# Mutating a minibinder against an eL8-family protein

The starting design is a helical minibinder of 73 residues. Its target is a ribosomal protein eL8/eL30/eS12/Gadd45 domain-containing protein from a Clostridiaceae bacterium.

Target sequence: MNRQTRTISKTPMPGADPLAVYRLLGLARRAGRVISGTEAVHKAIRQHQARLVILAEDAAERTIRQVQQAAENSHVPVAVFGDKQQIGHWTGTMNRAVIAVVDTHFALRLQELAGQVAAVRQEA

Starting design: MSRRERKRAFSPLLEYYGFDPGSAFSFIENILRSPDGERYIRVFLREARRILPPDEYREFERALRALYREVRR

This is the structural model for those sequences.
């Protein structure tokens, strides 16, 4: 189970730090660039607004398959990262299995950071 | 304010979000150029106030507002 961390200290942790991903998600949400919830994300994908989809690692397998399929059909990248509790917390909501980022600059950086975290965990 | 000075002013905050110094400036510049630039200013300033000591906040604010004036032209 991932621990929730709420620090406002001057502790920058670039690179493979999961906290950096959550912090940037929080910023993207406060900037109005995050859509959450499976149906809303499917809509954002179909309307070509989604630039990145983030799936919680503990999302139900059917949810993962359905969202990955929809994203692939529209050529939207998918990152599997974090857990529902942490994603919900950092985006100011309850547990969220699926979110979409609708700004290319946030999406690109989130994809890079989440990929770095995944690489460290999976020894990729 | 020079580009180098603004780059330095942005780094303390953006490193909190996992940016290297070079990518931090590009990120801010490009997002301020978007139609919602003024909203992004409010978001960035609120984050900077929460995270940075007062002197770094003032430098961040000065740099951010100067950049926004530049990209709006």
């Amino acid at each position: 189970m991932n621990r929730q961390t709420r620090t406002i200290s001057k502790t920058p942790m670039p690179g493979a730090d999961p906290l950096a991903v959550y912090r940037l998600l929080g910023l993207a949400r406060r900037a109005g660039r995050v859509i959450s919830g499976t149906e809303a994300v499917h809509k954002a994908i179909r309307q070509h607004q989604a630039r990145l989809v983030i799936l919680a690692e503990d999302a139900a397998e059917r949810t993962i398959r359905q969202v990955q399929q929809a994203a692939e059909n529209s050529h939207v990248p998918v990152a599997v990262f974090g857990d529902k509790q942490q994603i919900g917390h950092w985006t100011g909501t309850m547990n969220r299995a699926v979110i979409a980022v609708v700004d290319t600059h946030f999406a690109l950086r989130l994809q890079e950071l989440a990929g770095q975290v995944a690489a460290v965990r999976q020894e990729a | 304010m020079s580009r180098r000075e603004r780059k330095r002013a942005f780094s303390p905050l953006l490193e909190y979000y996992g940016f290297d110094p070079g990518s931090a400036f590009s990120f801010i510049e490009n997002i301020l150029r978007s139609p919602d630039g003024e909203r992004y200013i409010r978001v960035f300033l609120r984050e900077a106030r929460r995270i940075l000591p007062p002197d770094e906040y003032r430098e961040f604010e000065r740099a951010l507002r100067a950049l926004y004036r530049e990209v709006r032209r």

The binder's first helix and the following loop lay Y16, Y17 and F19 across target R23, L24, L27 and R109. Its second helix meets target H105 and F106, and its third runs past target R30, A31 and R33. All structures and binding effects here are computed, not measured.

## Trial 1: E15S, F27Y and R39Y

Q: What do E15S, F27Y and R39Y do together?

A: Predicted affinity is much lower, so the starting design stays. Binder F27 originally rests against target H105 and F106, binder R39 hydrogen-bonds to the backbone of target A31, and binder E15 has no consistent partner. The variant cannot be placed reliably, leaving the cause open.

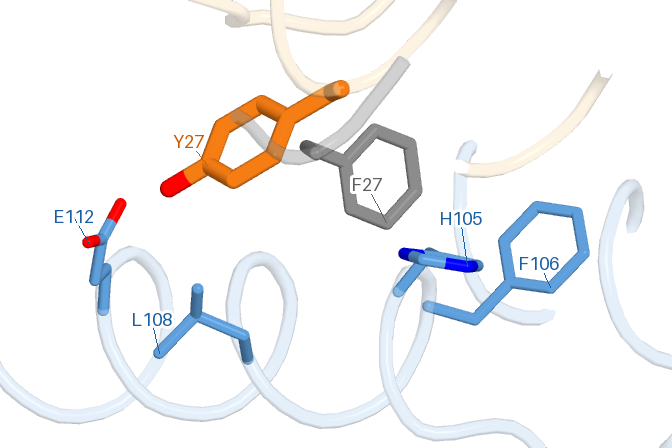
F27Y near target H105, F106, L108 and E112, with the old side chain gray, the new one orange and the target's residues blue. Only one of the repeated predictions is pictured each time, with dashes for its possible hydrogen bonds; the text counts only contacts that most of the models share.

## Trial 2: R46Q

Q: Does R46Q, on the third helix, make a difference?

A: Predicted affinity is about the same, and the mutation is not kept. The arginine only grazes target R30, so probably little is lost when glutamine drops that contact. Binder N30 also gains a backbone hydrogen bond with target H105.

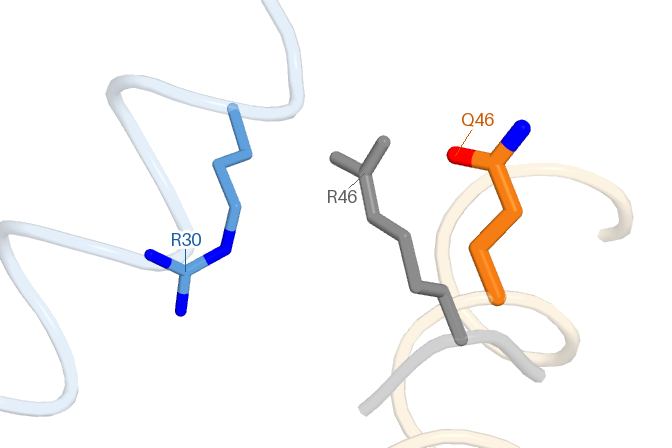
R46Q beside target R30.

## Trial 3: I31L

Q: What about I31L, on the second helix?

A: Predicted affinity is higher, making this the best design so far. Isoleucine packs against target F106, while leucine reaches H105 as well. The two are equal in size, so moving the branch point outward probably gives a better fit against these rings.

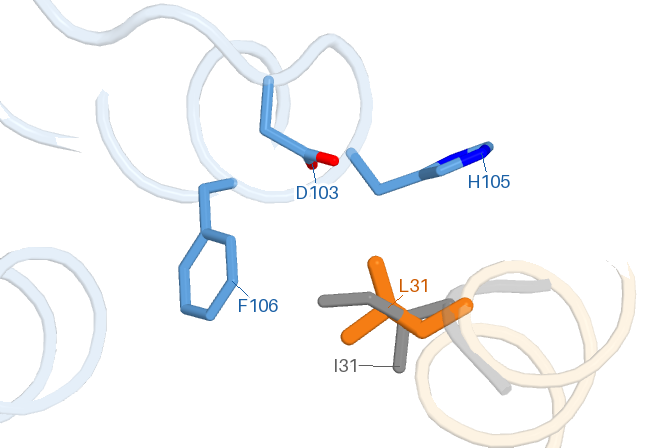
I31L with target D103, H105 and F106.

## Trial 4: R39H and I51L

Q: How does the design respond to R39H and I51L, both on the third helix?

A: The pair gives higher predicted affinity and is carried forward. Binder H39 retains the hydrogen bond to the target's A31 backbone and now packs against that residue too. It also removes a positive charge from beside target R33. That could explain the gain, but I51L is not tested separately, although neither residue there steadily touches the target.

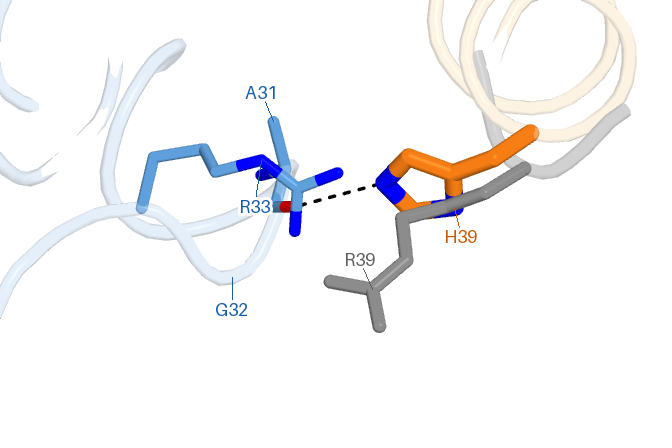
R39H near target A31, G32 and R33.

## Trial 5: Y17W and Y40G

Q: What follows from Y17W with Y40G?

A: Predicted affinity is far lower, and both are dropped. Beforehand, binder Y17 lies against target R23, L24 and L27, and binder Y40, on the third helix, hydrogen-bonds to target R33 and D103. Tryptophan may crowd its site, and glycine removes a side chain and can loosen a helix, but no trustworthy pose emerges to check either idea.

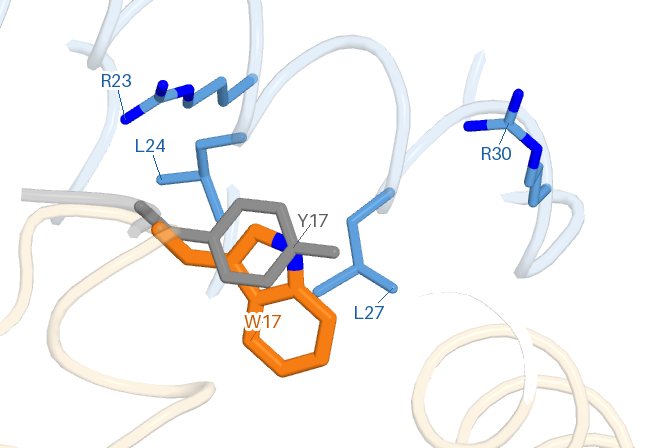
Y17W among target R23, L24, L27 and R30.

## Trial 6: H39L, Y40E and E47D

Q: How do H39L, Y40E and E47D fare on the third helix?

A: They give much lower predicted affinity and are discarded. Each replaced residue makes polar contacts: H39 with the target's A31 backbone, Y40 with target R33 and D103, and E47 through a salt bridge to target R30. Disturbing these may be costly, though the variant's placement is too uncertain to show which survive.

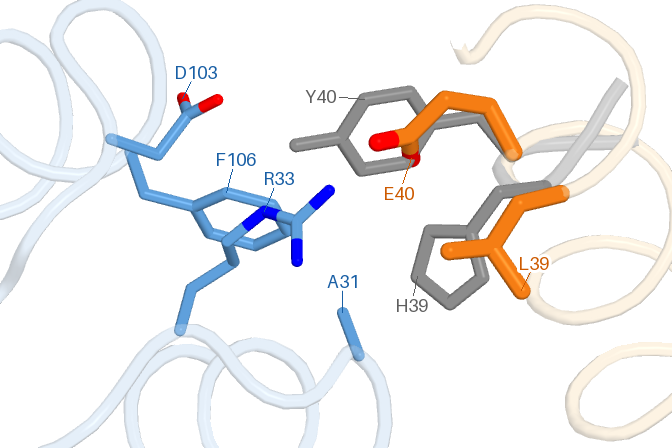
Y40E and H39L laid onto the earlier design's pose, near target A31, R33, D103 and F106.

## Trial 7: Y17F, F44Y and E47Q

Q: What happens with Y17F, F44Y and E47Q?

A: Predicted affinity is far lower, so none is kept. Binder F17 preserves the tyrosine's packing, and position 44, on the third helix, still just brushes target L27. Binder Q47 stays against L27 but loses both the packing and the salt bridge with target R30. That loss is the likeliest cause, though it is not isolated.

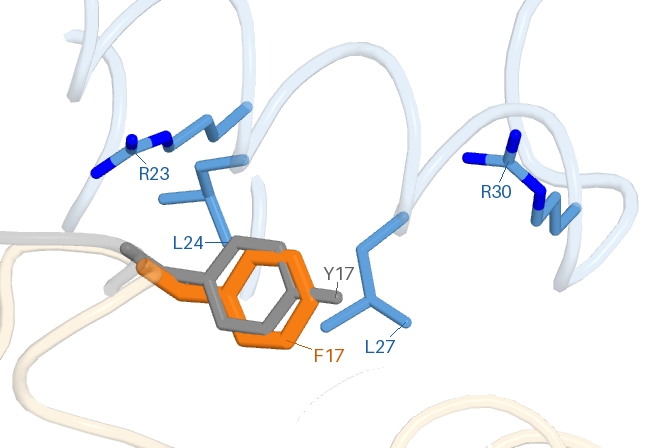
Y17F with target R23, L24, L27 and R30.

## Trial 8: S23W

Q: What does S23W do on the second helix?

A: It leaves predicted affinity essentially unchanged and is not adopted. Serine hardly reaches target R109, whereas tryptophan packs against R109 and L113. Other contacts shift, perhaps offsetting this: binder F19 trades target R109 for L27, binder F27 replaces Y17 against target L24, and binder Y16 stops packing against target R23.

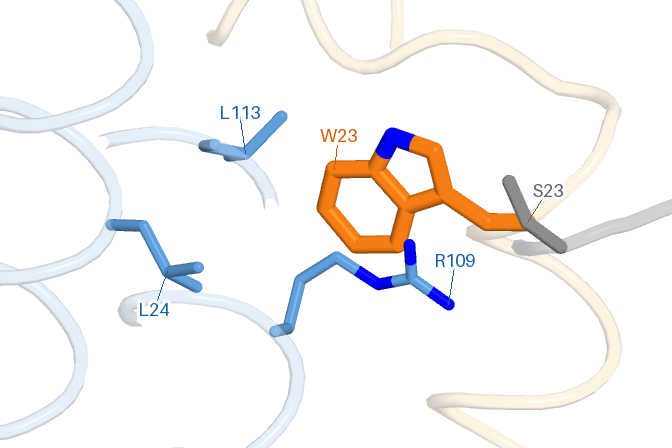
S23W near target L24, R109 and L113.

## Trial 9: S23E

Q: And S23E, at the same position?

A: Predicted affinity holds about level, so serine stays. Glutamate forms a salt bridge with target R109, but the attraction may only repay the cost of drawing charged groups away from water.

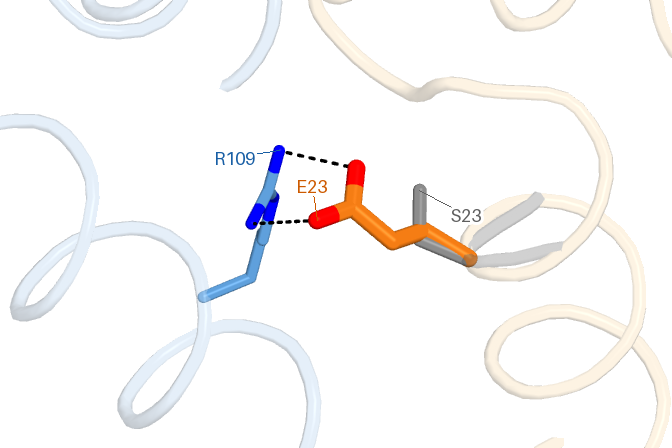
S23E beside target R109, with the old binder laid onto the new pose.

## Trial 10: L14M, S23E and Y40F

Q: What comes of combining L14M, S23E and Y40F?

A: Predicted affinity is higher, and all three enter the best design so far. Binder E23 again pairs with target R109, while position 14, on the first helix, has no steady contact before or after. Binder F40 gives up tyrosine's hydrogen bonds and lightly touches target A31, R33, D103 and F106. Since S23E alone is neutral, the other mutations probably matter, but the contacts do not explain how.

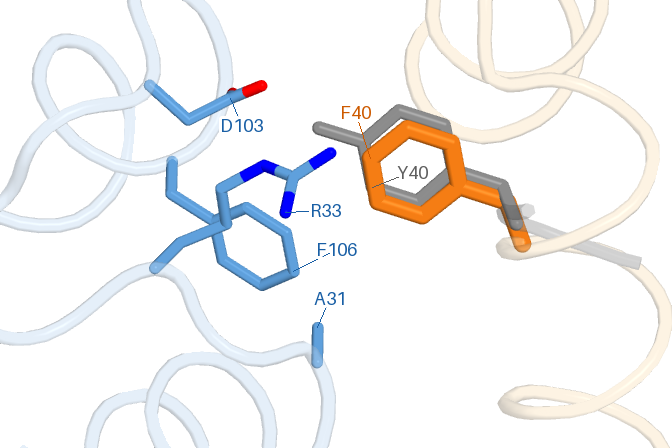
Y40F among target A31, R33, D103 and F106.

## Trial 11: Y17Q and F44I

Q: Where do Y17Q and F44I take the design?

A: To much lower predicted affinity, so neither stays. Binder Y17 normally covers target R23, L24 and L27, while binder F44 skims L27. Polar glutamine may suit those leucines poorly, but the mutations come together and yield no dependable pose.

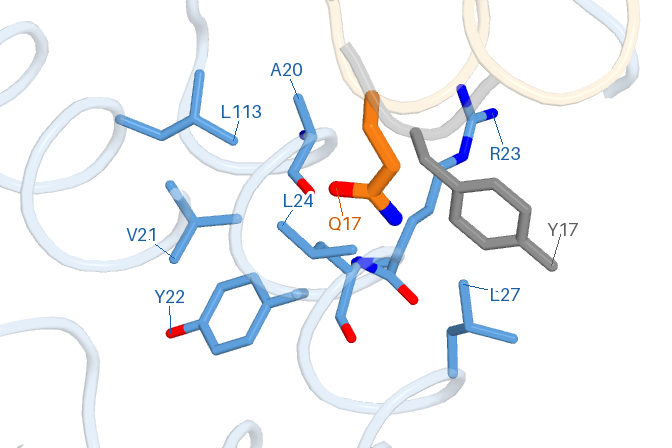
Y17Q laid onto the earlier design's pose, near target residues including R23, L24 and L27.

## Trial 12: R50M

Q: Does R50M, on the third helix, change anything?

A: Predicted affinity barely moves, and arginine is retained. Methionine removes a positive charge near target R30 but makes no lasting contact itself. The repulsion is probably mild to begin with.

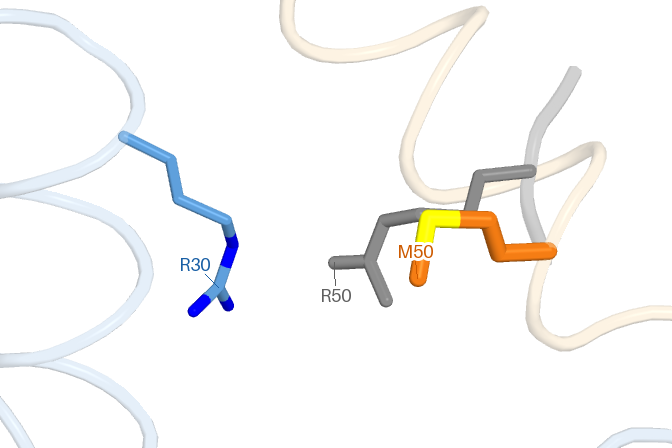
R50M beside target R30.

## Trial 13: D36K

Q: What is the effect of reversing a loop charge with D36K?

A: Predicted affinity is similar, and the mutation is set aside. A salt bridge with target R33 gives way to a lysine that packs against it despite their like charges. Elsewhere, binder L51 gains packing with target I8, and binder H39 loses packing with target A31. This salt bridge appears dispensable.

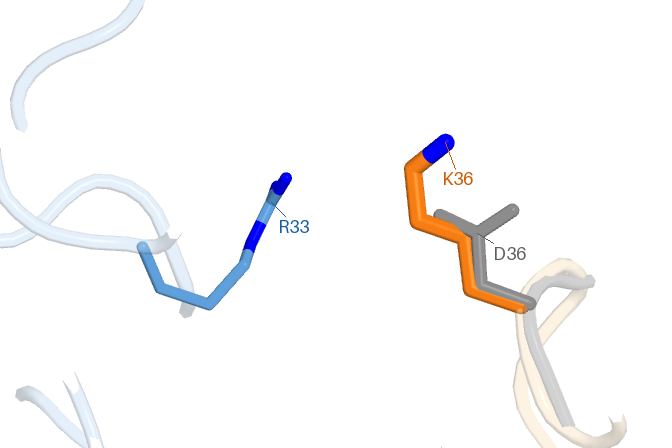
D36K beside target R33, with the old binder laid onto the new pose.

## Trial 14: F19Y and E23K

Q: How do F19Y and E23K play out?

A: Predicted affinity is lower, and the pair is dropped. Binder Y19 keeps phenylalanine's contacts with target L24 and R109. Binder K23 now bridges to target E112 instead of R109, leaving like charges together at R109. Either that repulsion or the added hydroxyl could be responsible.

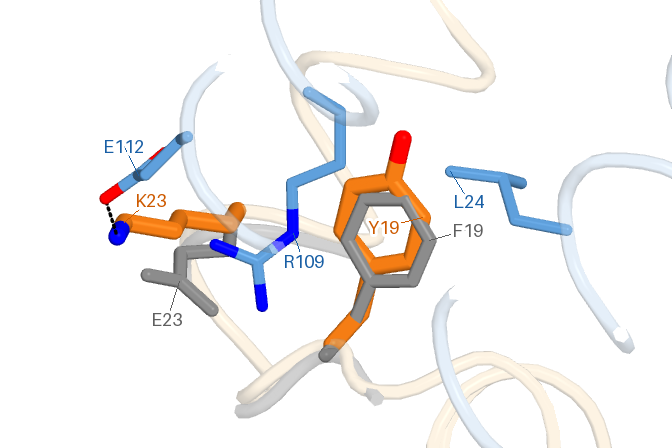
F19Y and E23K with target L24, R109 and E112.

## Trial 15: Y16R, N30G and P53S

Q: What about Y16R, N30G and P53S together?

A: There is little change in predicted affinity, and none is carried forward. Binder R16 still packs against target R23 but brings a like charge and loses the backbone hydrogen bond. Binder G30 swaps packing against target H105 for a backbone hydrogen bond, and binder loop position 53 remains without a steady partner. These effects may be small or may cancel.

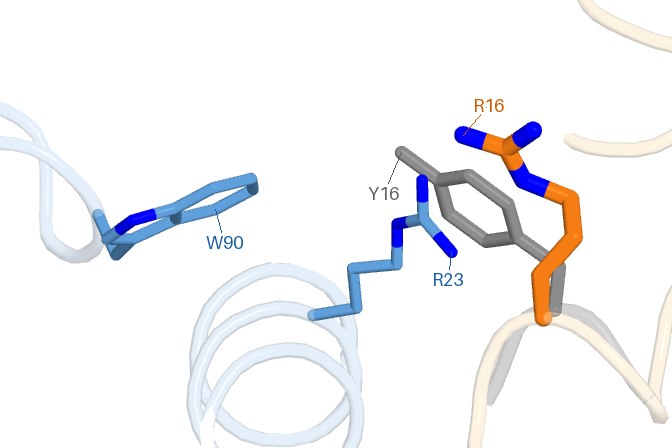
Y16R near target R23 and W90.

## Trial 16: F40R

Q: How does the third helix take F40R?

A: Predicted affinity is far lower, so phenylalanine stays. In place of the ring's light contacts, arginine forms a salt bridge with target D103 but sits close to target R33. Repulsion and the cost of partly burying a charge probably outweigh the new bond.

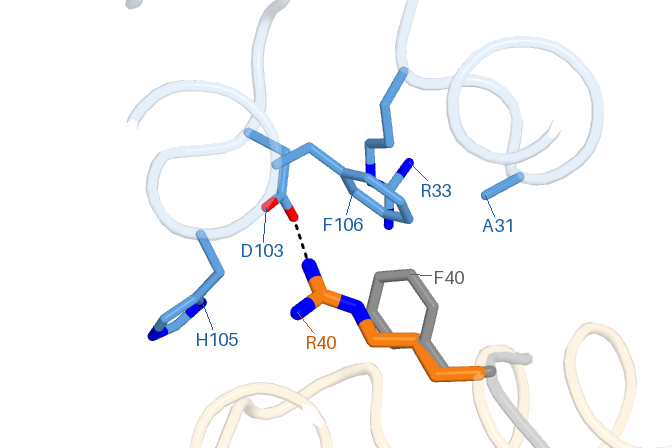
F40R among target A31, R33, D103, H105 and F106.

## Trial 17: E23S

Q: What happens when E23S restores the original serine?

A: Predicted affinity stays about the same, and the design keeps E23. Serine loses the salt bridge and only grazes target R109. This agrees with trial 9 and points to L14M, Y40F or both as the source of trial 10's gain.

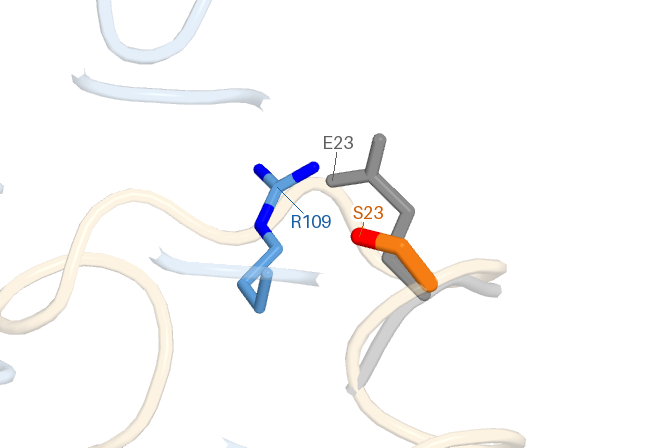
E23S beside target R109.

## The final design: L14M, S23E, I31L, R39H, Y40F and I51L

The overall best design comes from trial 10. Its predicted affinity is much higher than the starting design's, and its interface is confidently modelled.

Final sequence: MSRRERKRAFSPLMEYYGFDPGEAFSFIENLLRSPDGEHFIRVFLREARRLLPPDEYREFERALRALYREVRR

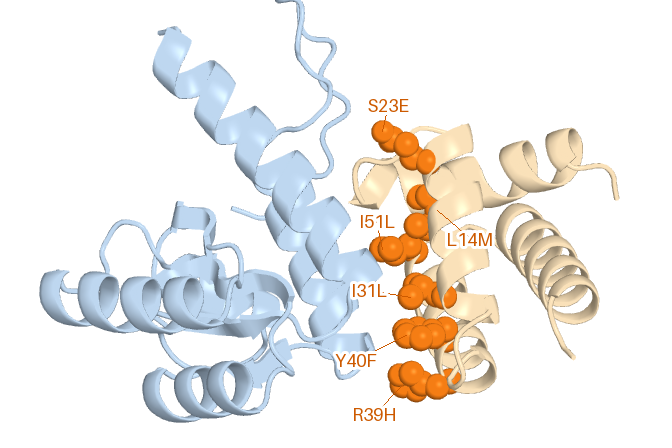
The final complex, with the target pale blue, the binder pale orange and side chains that differ from the start as orange spheres.

## What this target wants from a binder

The predictions favor well-fitted nonpolar side chains among the target's arginines. Aromatic binder residues Y17 and F19 cover the patch around target L24, while binder F27 and L31 meet target H105 and F106. Leucine at 31 is the only gain traced to a single mutation.

On the binder's third helix, the favored designs carry histidine at 39 against target A31, an uncharged ring at 40, and glutamate at 47 paired with target R30. The salt bridges from binder positions 23 and 36 seem optional.

The predictions argue most directly against arginine at binder position 40. With less certainty about the individual mutations, they also disfavor combinations that replace binder Y17 or E47, remove the ring at 40, or add a hydroxyl at 19 or 27.